The most distinctive residue of this site was the conserved serine on which acyl carrier proteins bear their phosphopantetheine arm. The target was the acyl carrier protein from Kallipyga, and the binder was a 66-residue helical minibinder. All structures and binding effects here came from computation, not experiment.

Target sequence: MERYDEVKDIVQDVLGEKAQDIQPDTDIVEDLDADSLDLVEVAMAIEDYYGIEIEDEAIAEIHTLDDIVRELNKILGDEALGSEKLL

Starting binder: SLSPEEKARKEALEKKFMAEILRQYREQLAEILRESGGSPAAEEMKRQLKKLFADKLKQLREIFQQ

Predicted starting complex, target first:
Amino acid sequence: MERYDEVKDIVQDVLGEKAQDIQPDTDIVEDLDADSLDLVEVAMAIEDYYGIEIEDEAIAEIHTLDDIVRELNKILGDEALGSEKLL
Amino acid sequence: SLSPEEKARKEALEKKFMAEILRQYREQLAEILRESGGSPAAEEMKRQLKKLFADKLKQLREIFQQ
């Protein structure tokens, strides 16, 4: 899915080698030894890329890349509706 | 000795301080990105900011893990 690939690239840019083998269900903090500052940075990079705002409470609930994509879908609408992503 | 209520209050207090540190980090990082976005100077400022706040989080953990 295109959003997942975009999110993965952003996470890898922010986390570097920590995210080298990241999977959709990899726990960013528990499995990758990232910390809460890393999650804030990832969230801010996502906000900038998509032009959105993610609430601090939602950031606290993020554990995986799937969680990030799910939050994006809540804010931007589902990818299955899809036409705006093509632009 | 710590009762279950005292342990819960200590944990809640630690989370409250951590949330404040993260909020401040977000605010200061957003300032850097807004002013300089993507420049080499901004990247150095981000690195130094992250080191400062990582030290703050480490100190918080040391206080609450004793």

That serine, target S36, lay beside a hydrophobic strip of L37, V40 and M44, bordered by the acidic D38, E41, E47 and D56. Each round mutated the running best, initially the starting binder.

## Round 1

Y25->L and R26->H changed binder helix 1. Y25 had packed against target L37, V40 and E41, hydrogen bonding to the last. R26 had lain across target V40 and M44, with salt bridges to E47 and D56 and a hydrogen bond to the I54 backbone. The pair was expected to reduce affinity. No reliable pose emerged, but leucine lacks tyrosine's hydroxyl, and histidine is short and mostly neutral, so polar contacts probably suffered.

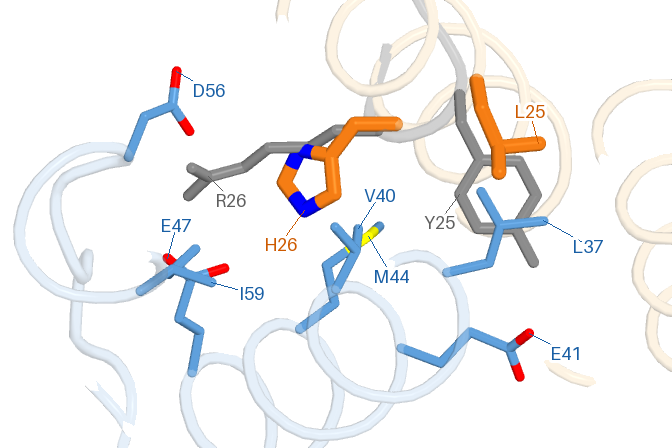
Y25->L and R26->H overlaid on the earlier pose near target E41, E47 and D56, with old side chains gray, new ones orange and target residues blue. In every panel, a dashed line is a polar contact in that particular model; the text follows the consensus of the predictions, so the two can differ.

## Round 2

R26->M removed the same salt-bridging arginine, while L29->S replaced a helix 1 leucine resting on target E41 and M44. The variant was expected to be a weaker binder and could not be placed confidently. Losing either the charge or the hydrophobic cover might have been responsible.

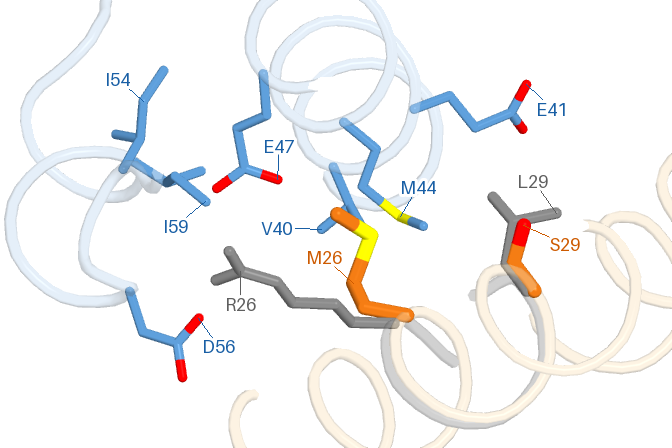
R26->M and L29->S on the earlier pose, near target E41, M44 and E47.

## Round 3

R26->M returned with L57->F, which enlarged a helix 2 contact with target L37. This was predicted to be damaging, and the binding geometry was uncertain. Methionine can mimic arginine's greasy stem but cannot pair with carboxylates, a plausible weakness in both rounds that used it.

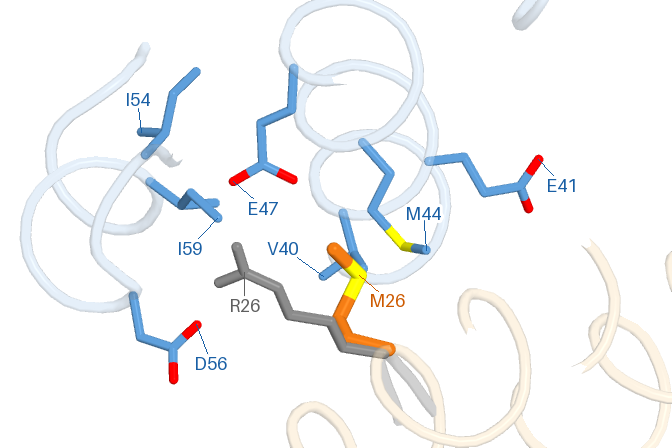
R26->M on the earlier pose, near target M44, E47 and D56.

## Round 4

R26->Y put a ring in the arginine's place, and A54->L enlarged a helix 2 residue that grazed target L37. Affinity was expected to fall. There was no dependable pose to inspect, though tyrosine would also have left the target's acids without a positive partner.

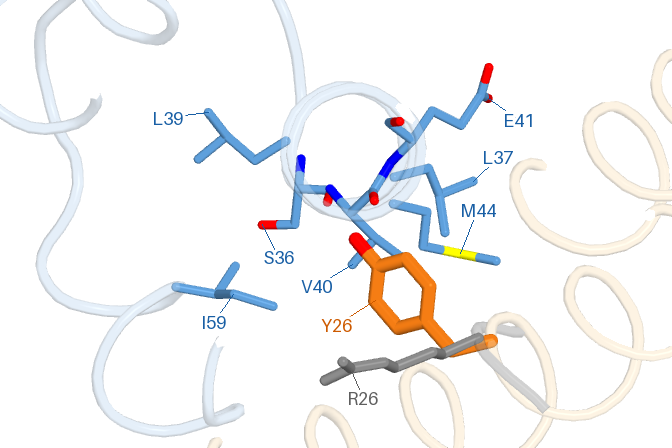
R26->Y on the earlier pose, near target V40, M44 and I59.

## Round 5

M18->H and L22->M altered helix 1, where M18 had no lasting contact and L22 sat against target S36 and V40. The result was expected to be a weaker binder, with its placement unresolved. Flexible methionine may have fitted less snugly than branched leucine, although the histidine could also have contributed.

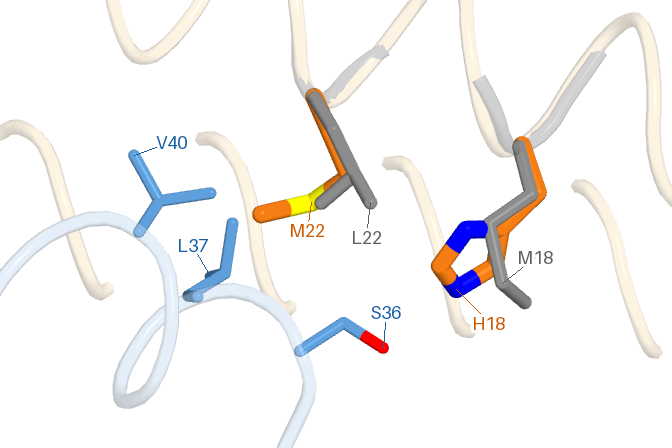
M18->H and L22->M on the earlier pose, near target S36 and V40.

## Round 6

Y25->R replaced the ring covering target L37, V40 and E41, and F53->W enlarged a helix 2 contact with target L37. Together they were predicted to be damaging, and no convincing complex formed in the model. Arginine might have suited the nearby acid while covering the hydrophobic strip poorly, or tryptophan might have crowded it.

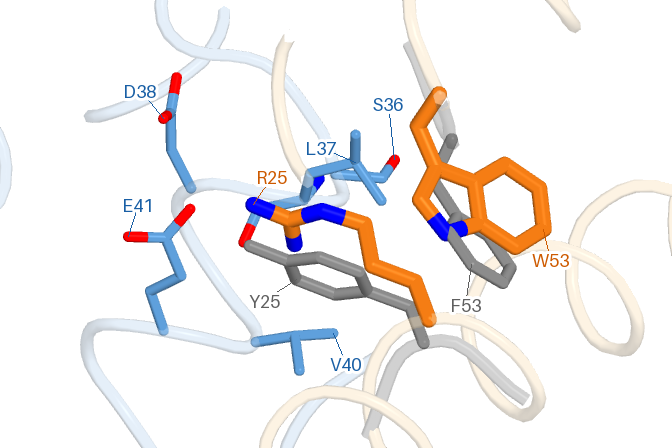
Y25->R and F53->W on the earlier pose, near target L37, V40 and E41.

## Round 7

L22->K put a charge where leucine had touched target S36 and V40, while E62->A changed a helix 2 residue without a steady partner. The mutations were expected to reduce affinity. The pose was uncertain, but burying lysine's charge against a valine would probably have been costly.

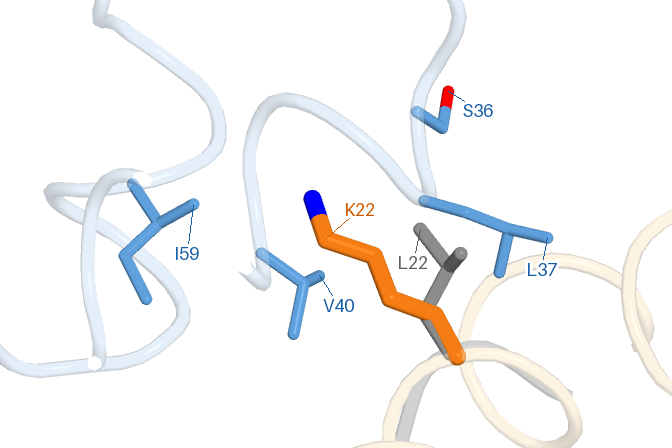
L22->K on the earlier pose, near target S36 and V40.

## Round 8

F17->P changed a helix 1 residue with no regular target contact, and R26->K exchanged the cation facing target E47 and D56. The pair was predicted to be tolerated, without displacing the running best. K26 kept arginine's contacts and added packing on target I59, suggesting that a long stem with a positive tip sufficed.

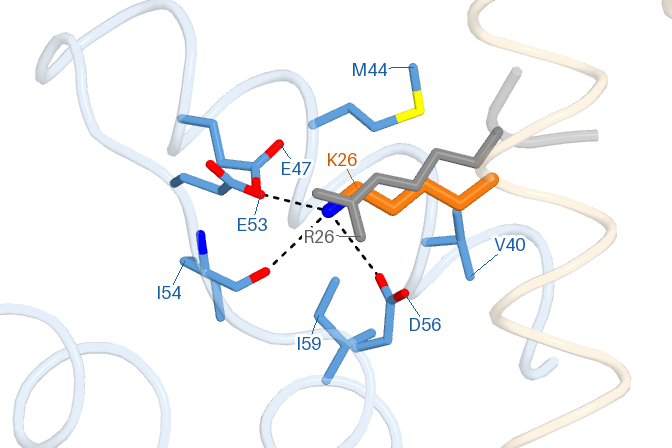
R26->K among target V40, M44, E47, D56 and I59.

## Round 9

R26->V shortened that arginine, and K50->H replaced a helix 2 lysine that lay on target L37 and formed salt bridges with D38 and E41. This was predicted to be severely damaging, leaving no trustworthy pose. Stripping positive partners from both acidic patches at once could explain the size of the drop.

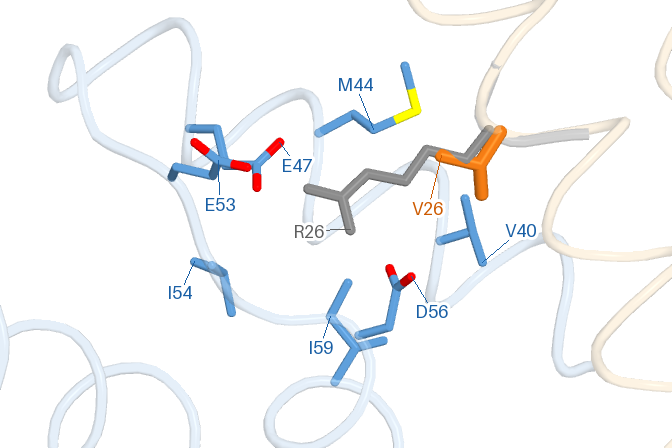
R26->V on the earlier pose, near target M44, E47 and D56.

## Round 10

A19->I and L33->K changed helix 1 positions that had no persistent contacts. Predicted affinity was about the same, and neither was kept. I19 reached target D56 while K33 found no partner, but the binder also adopted a different pose, making the new contact hard to judge.

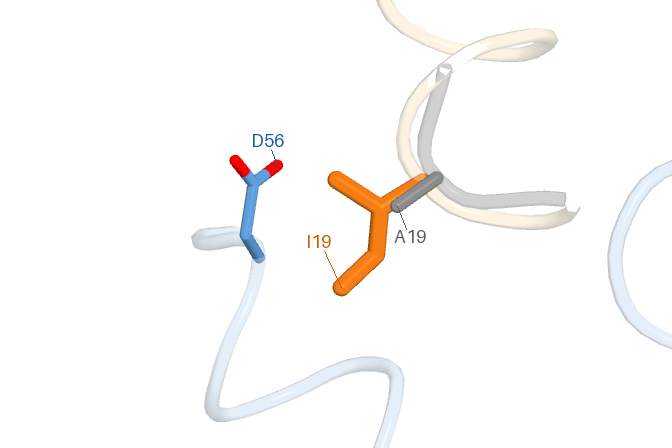
A19->I near target D56, with the old binder overlaid on the new pose.

## Round 11

M18->N replaced the unengaged methionine, alongside R26->K at the position bridging target E47 and D56. The variant was expected to be a stronger binder and became the running best. N18 made no steady contact. K26 held target V40, M44 and E47, though here without the bonds to D56 and I54, so the contacts did not explain the gain. Compared with round 8, either asparagine helped or proline had masked a benefit of lysine.

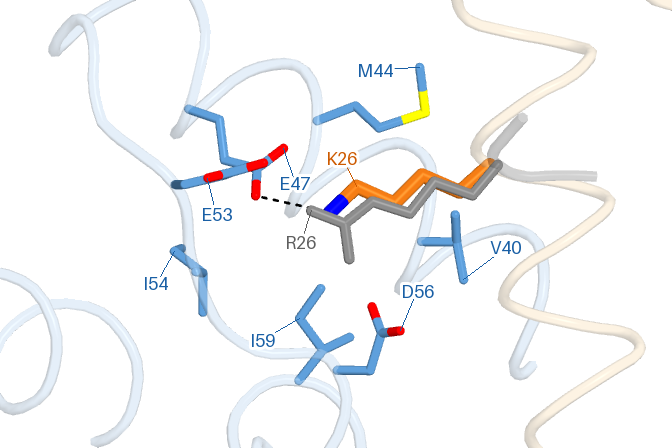
R26->K beside target V40, M44 and E47.

## Round 12

F17->P in helix 1 came with D55->Q in helix 2, and neither original residue had consistently touched the target. The pair was expected to reduce affinity sharply, and no reliable pose was found. Proline may have disrupted the helix, but it had been tolerated in round 8, so the glutamine or the changed background probably mattered too.

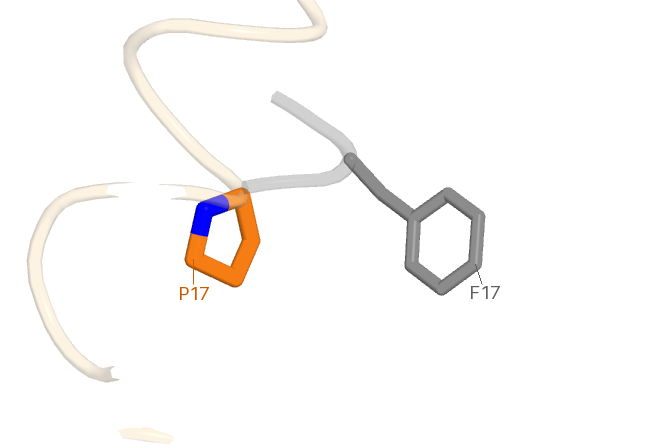
F17->P, with no target residue close enough to be drawn.

## Round 13

L33->K replaced a leucine that now brushed target M44, and K46->R replaced a helix 2 lysine paired with target E41. They were predicted to be tolerated and were not carried forward. K33 formed a salt bridge with target D48, and binder K26 gained target I59 and the I54 backbone. However, binder R46 had no steady contact and L29 slipped off target E41, so gains and losses may have cancelled.

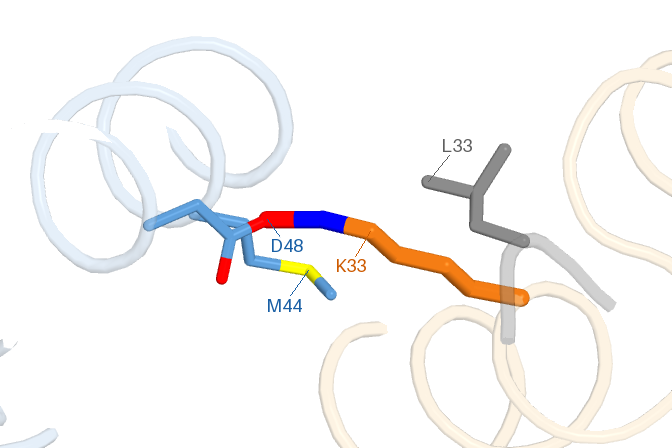
L33->K beside target M44 and D48.

## Round 14

R23->Q changed a helix 1 residue skimming target D56, and F53->W enlarged the ring on target L37. A weaker binder was expected. Q23 packed against target D56 and W53 stayed on L37, while binder K26 and L29 changed contacts as in round 13. Both tryptophan variants had now fared worse, hinting at excess bulk, although removing a positive charge near an acid could also have hurt.

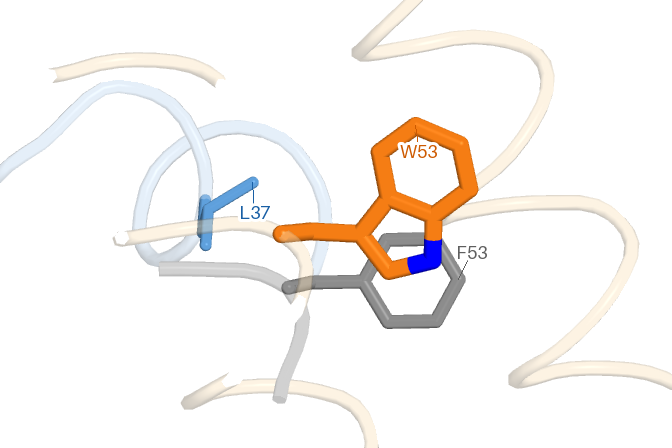
F53->W beside target L37.

## Round 15

A19->V enlarged an alanine with no steady contact, and F53->S removed the ring lying on target L37. The combination was expected to enhance affinity greatly and became the running best. V19 packed on target D56 and E57, S53 still touched target L37, and binder K26 gained target I59. Valine probably extended the interface, and serine may have relieved crowding, but their effects were not separated. Isoleucine at position 19 had brought no net gain in round 10, so reaching target D56 was no guarantee.

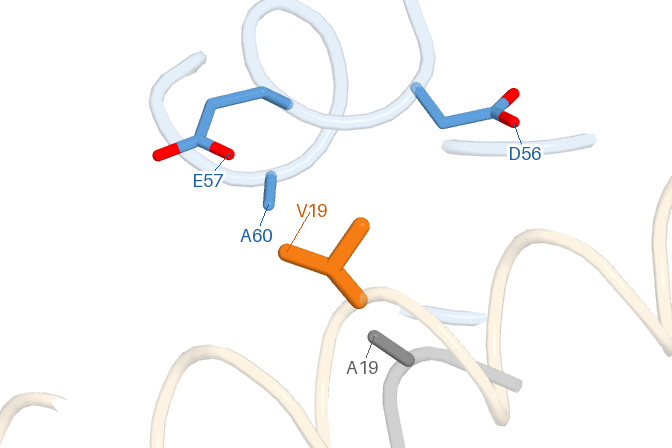
A19->V near target D56, E57 and A60.

## Round 16

N18->F in helix 1 and R61->D in helix 2 replaced residues lacking stable target contacts. This was predicted to be advantageous, and both joined the running best. F18 settled against target S36 and A60, whereas D61 stayed unengaged. The ring's added coverage seemed the likelier cause, though an indirect effect of the charge reversal remained possible.

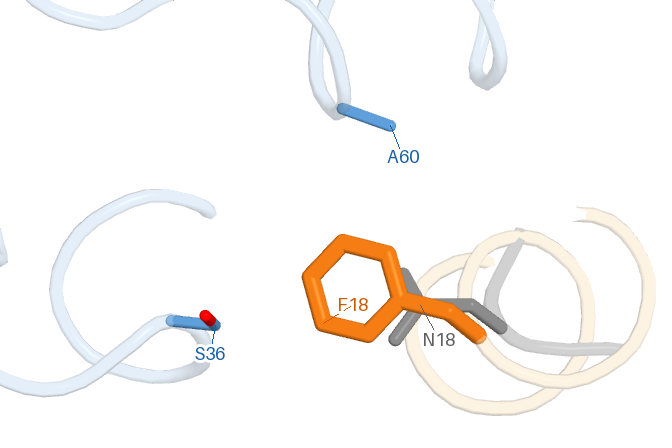
N18->F near target S36 and A60.

## Round 17

A30->I enlarged a helix 1 residue just touching target M44, and K46->R again altered a salt-bridge partner of target E41. The variant was expected to be a much weaker binder and had no credible pose. Since K46->R had been tolerated in round 13, crowding by isoleucine was the main suspect, although K33 might have compensated in that earlier round.

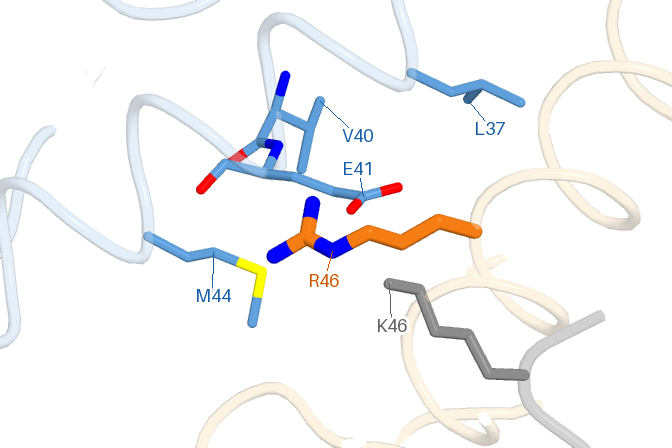
K46->R on the earlier pose, near target E41 and M44.

## Round 18

L29->M changed the leucine on target E41 and M44, and A54->Y put a large ring where alanine had grazed target L37. The pair was predicted to be highly damaging. Y54 packed on target L37, but M29 lost contact. Binder L22 moved from target S36 and A60 to D56, binder R23 left target D56, and binder K15 packed on target A60 and E61. The tyrosine may have wedged the binder out of register.

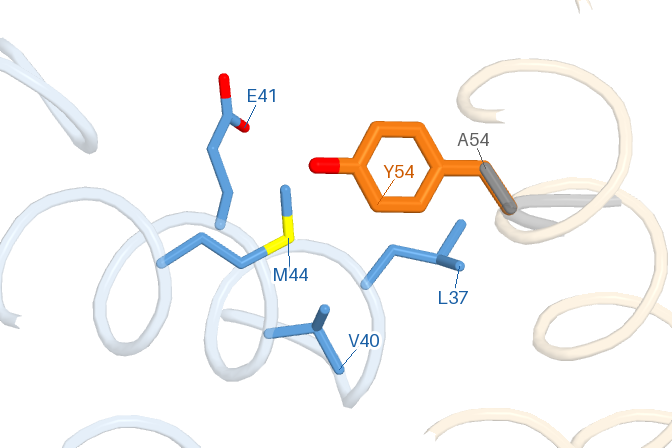
A54->Y near target L37 and V40, with the old binder overlaid on the new pose.

## The overall best and what the predictions favored

The best design came from round 16 and was expected to be a far stronger binder than the start. Its net mutations were M18->F, A19->V, R26->K, F53->S and R61->D.

Final binder: SLSPEEKARKEALEKKFFVEILRQYKEQLAEILRESGGSPAAEEMKRQLKKLSADKLKQLDEIFQQ

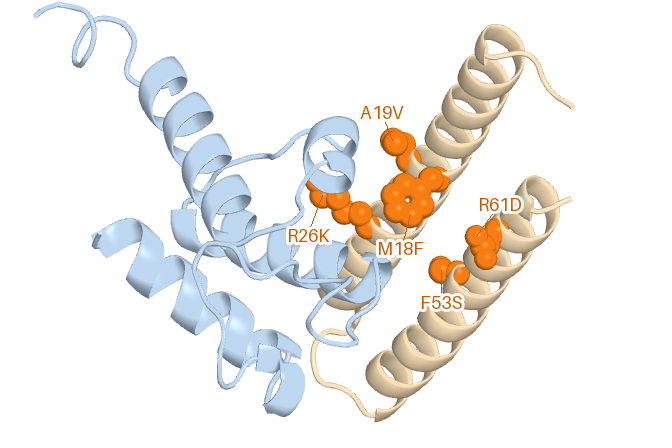
The final complex, with the target pale blue, the binder pale orange and side chains differing from the start as orange spheres.

The predictions favored hydrophobic cover for the target's central strip, with positive charges around it. On binder helix 1, that meant leucine at 22 against target S36, V40 and A60, tyrosine at 25 covering target L37 and V40 while hydrogen bonding to E41, and leucine at 29 on target E41 and M44. Position 26 called for a long cation: the final lysine crossed target V40, M44 and I59 to reach E47, D56 and the I54 backbone. An aromatic at 18 and a small branched residue at 19 extended the interface over target S36, A60, D56 and E57.

Around this core, binder K15 paired with target E61, binder K46 with target E41, and binder K50 with target D38 and E41. Binder S53 and L57 rested on target L37.

Because mutations came in pairs, the warnings were inferences. The predictions disfavored variants with a neutral residue at binder position 26, a charge at 22 or 25, a replacement for L29, or extra bulk at 30, 53, 54 or 57.